The target is a bacterial tRNA-specific adenosine deaminase: MILTPMEIALLEAQSAEKKGEIPVGAVIVHGKTIIARAGNYTKIPHDPTGHAEIRAIRMACRAFQNERIPDCDLYVTLEPCAMCAAAISFARIRRLYYAASDPKSGAVEHGPRFYQQPICHHVPDIYSGFKEREAAKLLKDFFAQKRR

The starting design is a 65-residue minibinder: QENFISEEEALEVVVVVVKHIQKRQGRKLTKEEIFQIIKKLRKEYLGSDDEEAAKKMLKEVQKAL

Backbone model:
Amino acid sequence: MILTPMEIALLEAQSAEKKGEIPVGAVIVHGKTIIARAGNYTKIPHDPTGHAEIRAIRMACRAFQNERIPDCDLYVTLEPCAMCAAAISFARIRRLYYAASDPKSGAVEHGPRFYQQPICHHVPDIYSGFKEREAAKLLKDFFAQKRR
Amino acid sequence: QENFISEEEALEVVVVVVKHIQKRQGRKLTKEEIFQIIKKLRKEYLGSDDEEAAKKMLKEVQKAL
Repeated sequence: MILTPMEIALLEAQSAEKKGEIPVGAVIVHGKTIIARAGNYTKIPHDPTGHAEIRAIRMACRAFQNERIPDCDLYVTLEPCAMCAAAISFARIRRLYYAASDPKSGAVEHGPRFYQQPICHHVPDIYSGFKEREAAKLLKDFFAQKRR
Repeated sequence: QENFISEEEALEVVVVVVKHIQKRQGRKLTKEEIFQIIKKLRKEYLGSDDEEAAKKMLKEVQKAL
């Protein structure tokens, strides 16, 4: 069985959870090829910028030897925050797919709505809601476990 | 886990990357340039510094180009 990019991003989110990280995963593809995949990694390395999107973008840009990857699509399990929305724009990513929305910290359809701001010079094509329930359940279960 | 893919998956990534760089630069990369890309990507994706495995991959990449 061949997994879709969002399903692989969900596997990265689950891997992050097993390490005690927030369960967010990201995948970057070029055509049909997965170029990068990563989970959230902020707590273990004490790195507040170690979001899944940032780690995946860095990996893909290193592979292509280019700070701009305009033929690539990014799949992430949670609506990007402002930092990641800007990074996606700087990388010139073609398409952004995100699964769960994030009313509290997301910056695409909530909060600052970064891609509607005049300082944003590149806007990806944006698609949301694919695998939303699965992504949201993973986050809900993670935070419920922390209550104990 | 930064090194989570198979040899075959790594080969696919390298071929895609080499073709992309050649198109962007408007030229074919030399054998040495391709070899350096292979070594960097193998280290990042497979966690491997094995130069003999990298030389084997170079032959496969050249066949696919």

The site on the target combines strand residues (His30, Thr33, Ile34, Ile35, Arg37), a helical patch (Met59, Arg62, Ala63, Phe64) and the loop that follows (Gln65, Asn66). The starting binder meets it with its first two helices. Each design below makes one mutation in the current lead, meaning the best design so far. All structures and binding outcomes here are predictions from a modeled interface, not measurements.

## Design 1: F4M

Does the F4M variant gain or lose affinity compared with the starting design? Neither; predicted affinity is about the same. Binder position 4 lies in the N-terminal loop, where neither Phe nor Met keeps a steady hold on the target. The starting design remains the current lead.

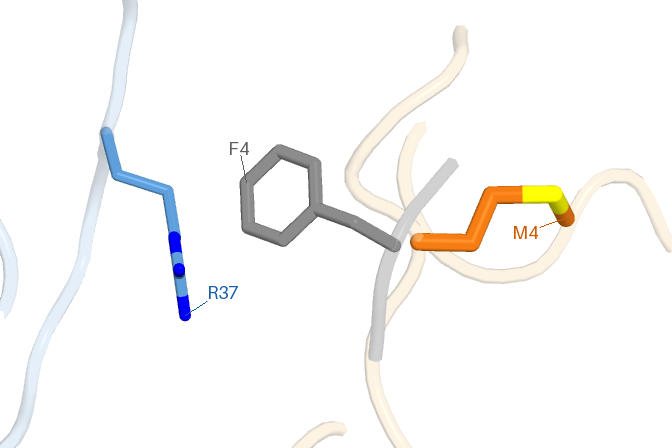
F4M near target Arg37, with the old side chain in gray, the new one in orange and the target in blue. Each close-up shows one of several predicted models, with close polar atoms joined by dashes; the text follows the consensus of the predictions, so the two can differ.

## Design 2: L41E

Would L41E be a step backward? Yes, predicted binding worsens sharply. Leu41, in the binder's second helix, rests against target Ala63, and with Glu there the complex has no reliable modeled arrangement. A likely reason is the cost of taking a charge out of water to face a methyl group. Leu41 stays.

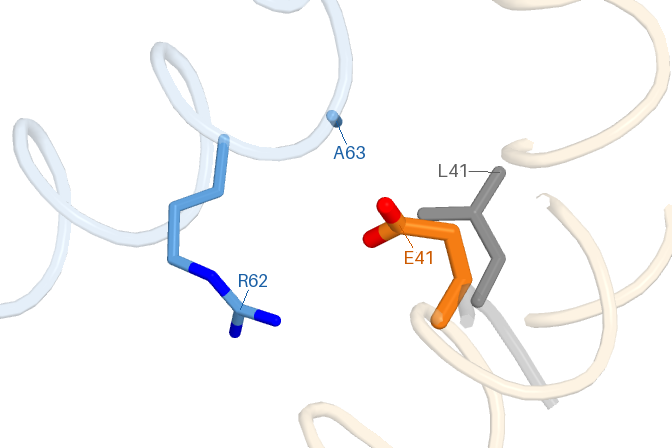
L41E with target Arg62 and Ala63.

## Design 3: K40R

Does K40R favor or disfavor binding? It is predicted to favor it. Lys40, in the binder's second helix, has no lasting contact with the target. Arg40 hydrogen-bonds to the backbone of target Arg62 and Ala63 and lies against Gln65. Both side chains are positive, so the gain probably comes from arginine's broad guanidinium group, which can reach several carbonyls at the end of a helix. K40R joins the current lead.

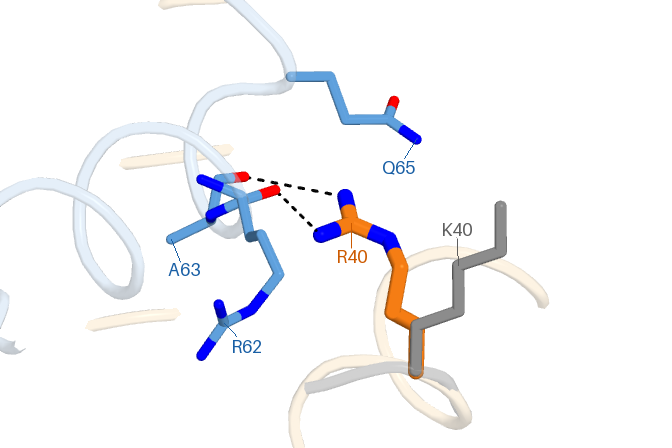
K40R with target Arg62, Ala63 and Gln65.

## Design 4: Y45F

What does Y45F do to complex formation? It is predicted to disfavor it strongly. Tyr45, in the binder's second helix, hydrogen-bonds to the backbone of target Ile35 and nestles against Ile35, Met59 and Ala63. Phe lacks only the hydroxyl, yet the binder can no longer be placed with confidence, which suggests that this hydrogen bond is an anchor. Tyr45 stays.

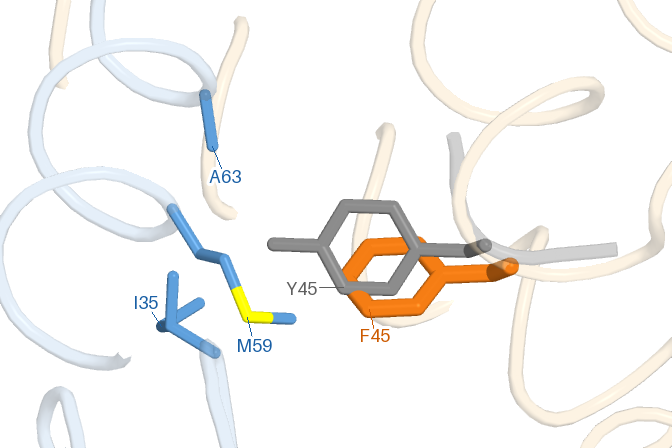
Y45F with target Ile35, Met59 and Ala63.

## Design 5: Y45E

Does the Y45E variant retain less affinity than the current lead? Yes, it is expected to retain far less, and no convincing complex emerges. Glu at binder position 45 probably fails at both of tyrosine's jobs: a carboxylate cannot donate a hydrogen bond to the backbone of target Ile35, and it is a poor partner for nonpolar Met59 and Ala63. The mutation is dropped.

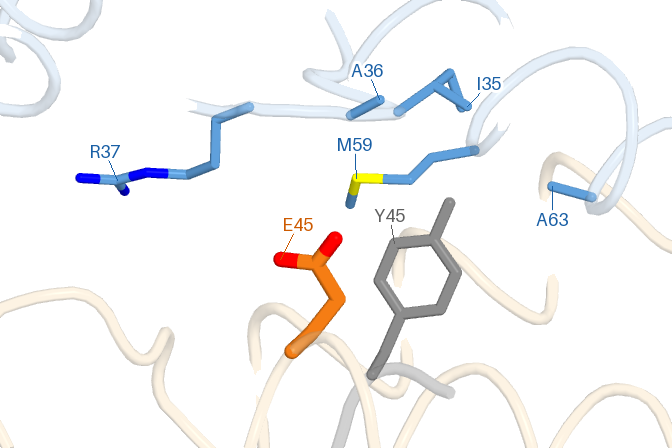
Y45E with target Ile35, Ala36, Arg37, Met59 and Ala63.

## Design 6: E44V

Would E44V be worth keeping? No, predicted binding declines. Glu44, in the binder's second helix, forms a salt bridge with target Arg62, while Val finds no steady partner. Elsewhere, binder Arg40 gains a hydrogen bond to target Gln65, and binder Tyr45 loses contact with target Met59. The new bond apparently cannot cover the losses, and Glu44 stays.

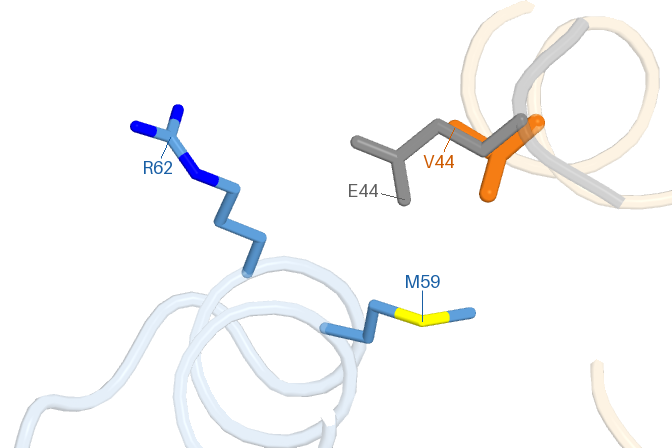
E44V with target Met59 and Arg62.

## Design 7: E44W

Does the E44W variant gain or lose affinity? It loses predicted affinity. Trp removes the charge that pairs binder position 44 with target Arg62, and its bulk may be hard to accommodate. The binder's placement is too uncertain to say what the ring touches. The current lead stands.

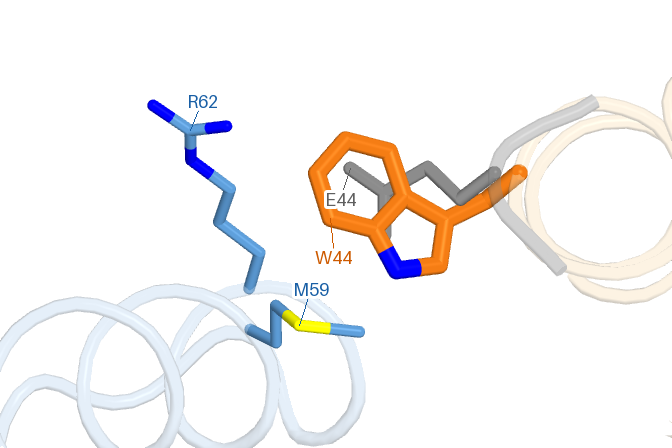
E44W with target Met59 and Arg62.

## Design 8: H20N

Would H20N set the binder back? No, it is a predicted step forward. At position 20, in the binder's first helix, His and Asn both lean on target Phe64. The smaller amide may fit more comfortably, but the contacts do not explain the gain. H20N is carried forward alongside K40R.

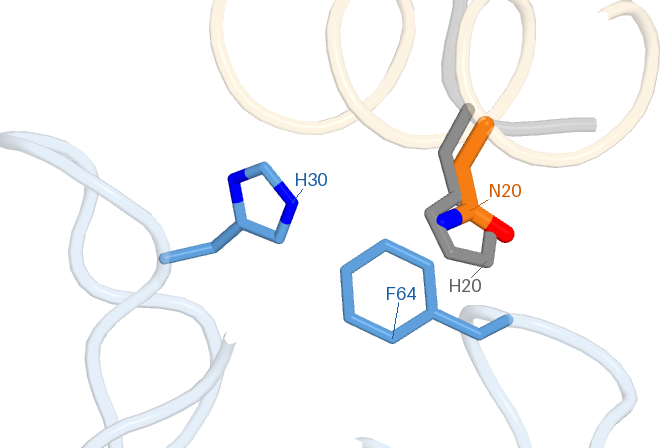
H20N with target His30 and Phe64.

## Design 9: Y45W

Does Y45W favor or disfavor binding? It heavily disfavors modeled binding, leaving no dependable bound arrangement. Trp is aromatic, but it is larger than the binder's Tyr45 and has no hydroxyl to offer the backbone of target Ile35. Together with the Phe and Glu results, this suggests that the site needs both tyrosine's shape and its polar tip. Tyr45 stays.

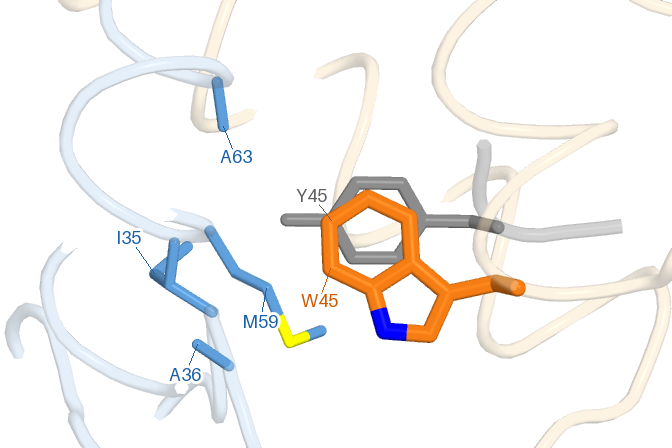
Y45W with target Ile35, Ala36, Met59 and Ala63.

## Design 10: E44D

How does E44D affect complex formation? The complex is predicted to be less favored. Binder Asp44 keeps the salt bridge to target Arg62 and also presses against that residue, so the contacts alone do not account for the decline. Perhaps the shorter side chain makes the pairing more strained. Charge alone seems insufficient, and Glu44 is retained.

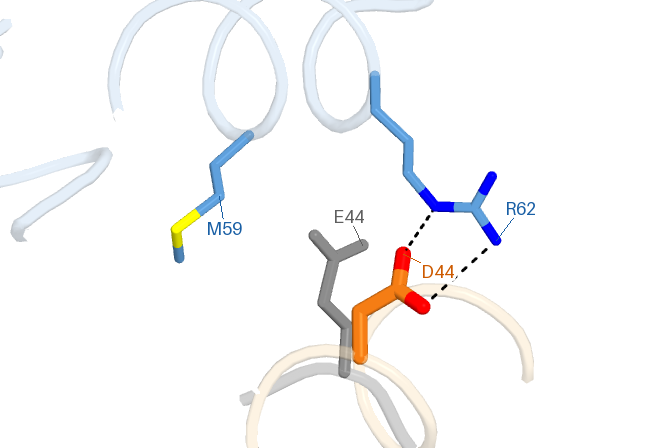
E44D with target Met59 and Arg62.

## Design 11: I5F

Does the I5F variant retain less affinity than the current lead? No, it is predicted to hold much more. Ile5, in the binder's N-terminal loop, makes no persistent contact, whereas Phe5 settles against target Ile34, Arg37 and Met59. The longer, flat side chain plausibly covers a patch between strand and helix that Ile cannot reach.

The binder's first helix changes its contacts too: Val13 now meets target Ile35, while Glu12 gives up its hydrogen bond and packing with target Thr33. The added nonpolar contact appears to outweigh that loss. I5F joins K40R and H20N in the current lead.

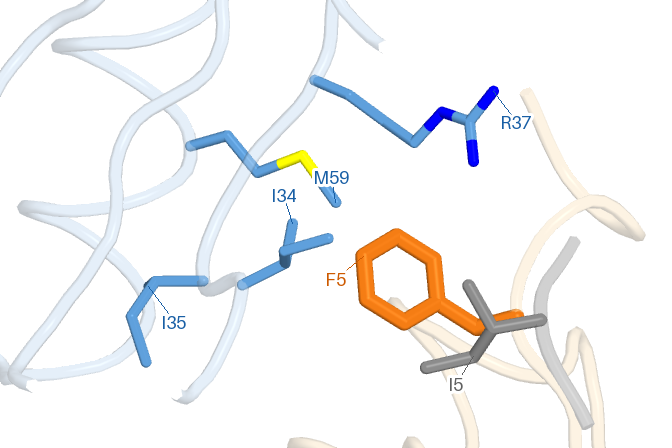
I5F with target Ile34, Ile35, Arg37 and Met59.

## Design 12: F4G

Is F4G worth adopting for binding? Not especially; predicted binding barely changes. In the current lead, binder Phe4 rests on target Arg37, which Gly only grazes. Removing a whole ring has little effect, so this loop contact looks dispensable. The current lead keeps Phe4.

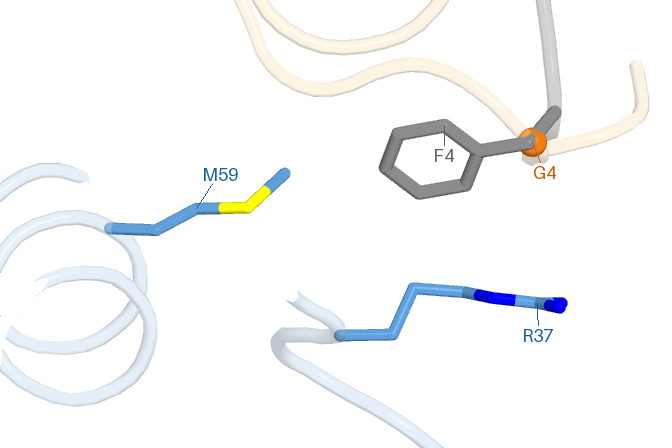
F4G with target Arg37 and Met59.

## Design 13: K43R

Does K43R raise or lower affinity? Neither; computed affinity is essentially conserved. At position 43 of the binder's second helix, neither Lys nor Arg steadily engages the target. The same swap helps at position 40, presumably because target backbone is within reach there. Lys43 stays.

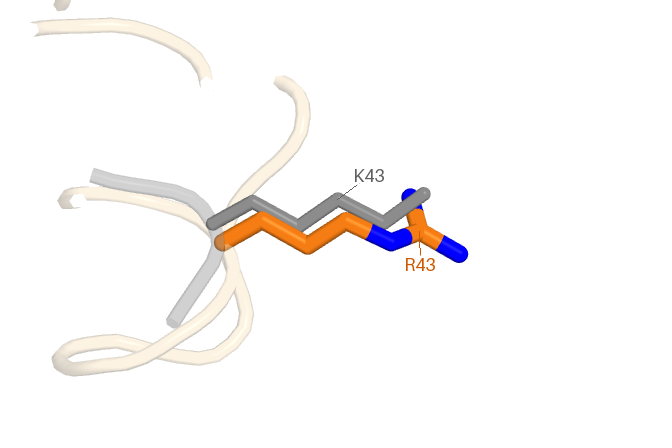
K43R, with no target residue close enough to draw.

## Design 14: E2N

Would E2N be a step backward? No, the prediction is more like standing still. Neither Glu nor Asn has a stable target contact from this spot in the binder's N-terminal loop, so the lost charge seems to matter little. Glu2 stays.

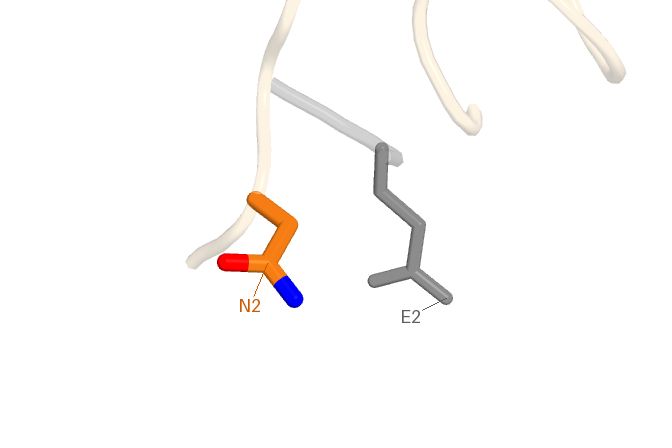
E2N, with the old binder laid onto the new pose and no target residue near enough to show.

## Design 15: Q25K

Does Q25K help or hinder binding? It is predicted to do neither. Gln25 belongs to the binder's first helix but has no regular partner on the target, and the positively charged Lys finds none either. The current lead is unchanged.

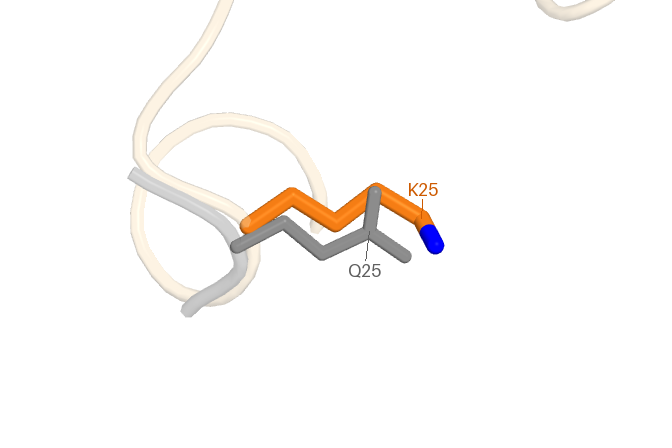
Q25K, with no target residue within drawing range.

## Design 16: K59E

What happens to complex formation with K59E? It is predicted to be largely unaffected. The mutation reverses a charge in the binder's third helix, where neither side chain holds a contact with the target, which probably explains the indifference. The binder keeps Lys59.

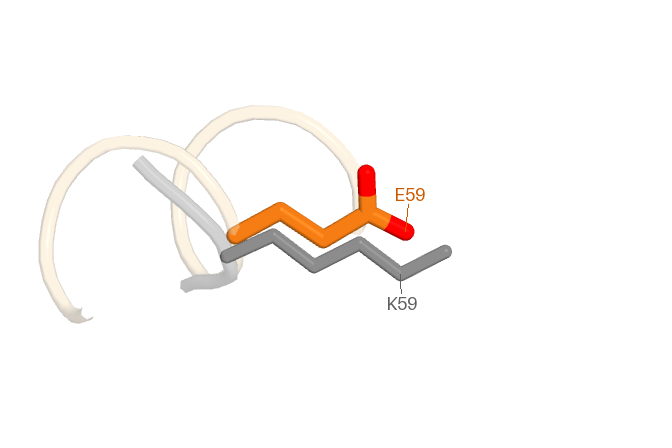
K59E on the binder, with no target residue close enough to appear.

## Design 17: R24E

Does the R24E variant retain less affinity than the current lead? Yes, its predicted affinity is lower. Arg24, in the binder's first helix, hydrogen-bonds to the backbone of target Phe64 and Gln65 and lies along Asn66. Glu merely brushes Asn66. The likely problem is that a carboxylate cannot donate hydrogen bonds to backbone carbonyls. Arg24 stays.

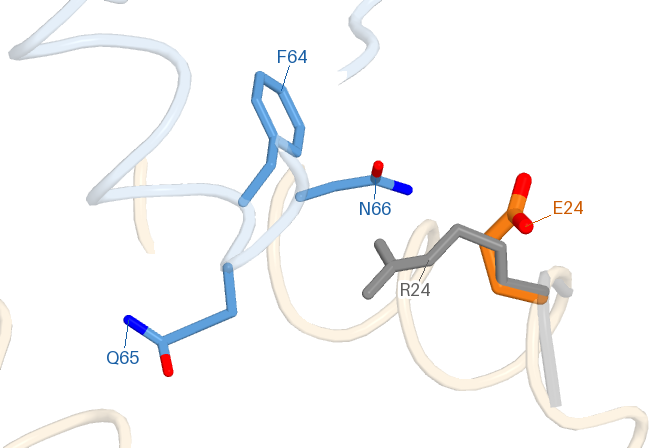
R24E with target Phe64, Gln65 and Asn66.

## Design 18: V16Q

If V16Q were adopted, would it be worth keeping? No, predicted binding falls steeply. Val16, in the binder's first helix, fits against target His30, Thr33 and Phe64. Gln still touches Thr33 and forms a hydrogen bond to His30, but loses Phe64. Binder Arg24 also loses its bond to the backbone of target Gln65. A new polar contact seems a poor trade for snug hydrophobic packing, and Val16 stays.

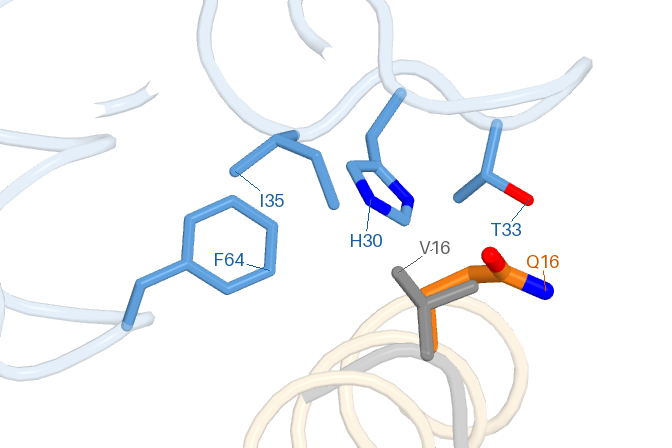
V16Q with target His30, Thr33, Ile35 and Phe64.

## Design 19: R24I

Does the R24I variant gain or lose affinity? It is predicted to lose a great deal. Like Glu, Ile at binder position 24 gives up the backbone hydrogen bonds to target Phe64 and Gln65 and only skims Asn66. Since both an acidic and a nonpolar replacement fall short, arginine's reach and hydrogen-bond donors are probably what count. Arg24 stays.

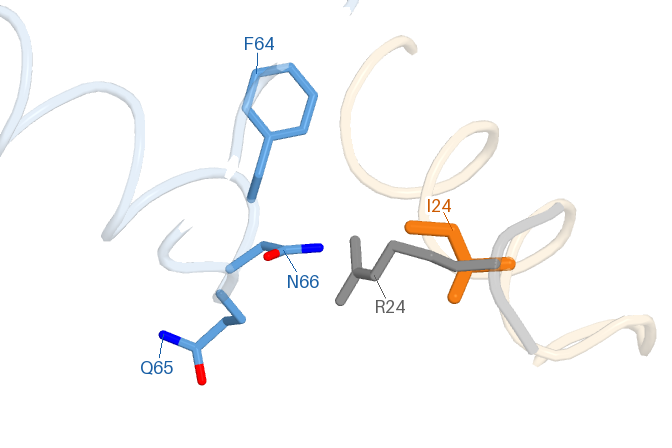
R24I with target Phe64, Gln65 and Asn66.

## What this target wants

The best design overall carries I5F, H20N and K40R. It has a confidently modeled interface and is predicted to bind far better than the starting design.

Its sequence is: QENFFSEEEALEVVVVVVKNIQKRQGRKLTKEEIFQIIKRLRKEYLGSDDEEAAKKMLKEVQKAL

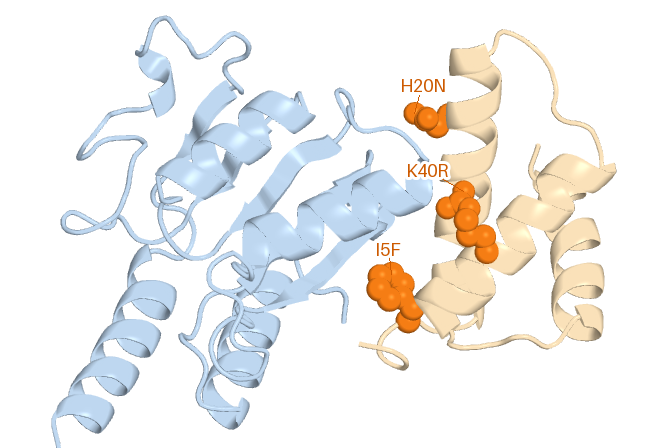
The whole final complex, with the target in pale blue, the binder in pale orange and the side chains changed by I5F, H20N and K40R as orange spheres.

The predictions favor a nonpolar center. On the binder, that means an aromatic Phe5 against target Ile34, Arg37 and Met59, a compact Val16 against His30, Thr33 and Phe64, and Leu41 over Ala63. Binder Val13 and Val17 add packing, though neither is tested by mutation. At binder position 20, Asn is preferred to His beside target Phe64.

They also favor hydrogen bonds to the target's backbone: binder Tyr45 to target Ile35, Arg40 to Arg62 and Ala63, and Arg24 to Phe64 and Gln65. Binder Glu44 adds a salt bridge to target Arg62 and fares better than Asp, Val or Trp.

The swaps tried at binder positions 2, 4, 25, 43 and 59 make little predicted difference. What the predictions argue against is putting polar or charged groups in place of the binder's Val16 or Leu41, shortening or neutralizing Glu44, stripping the donors from Arg24, and replacing Tyr45, even with another aromatic.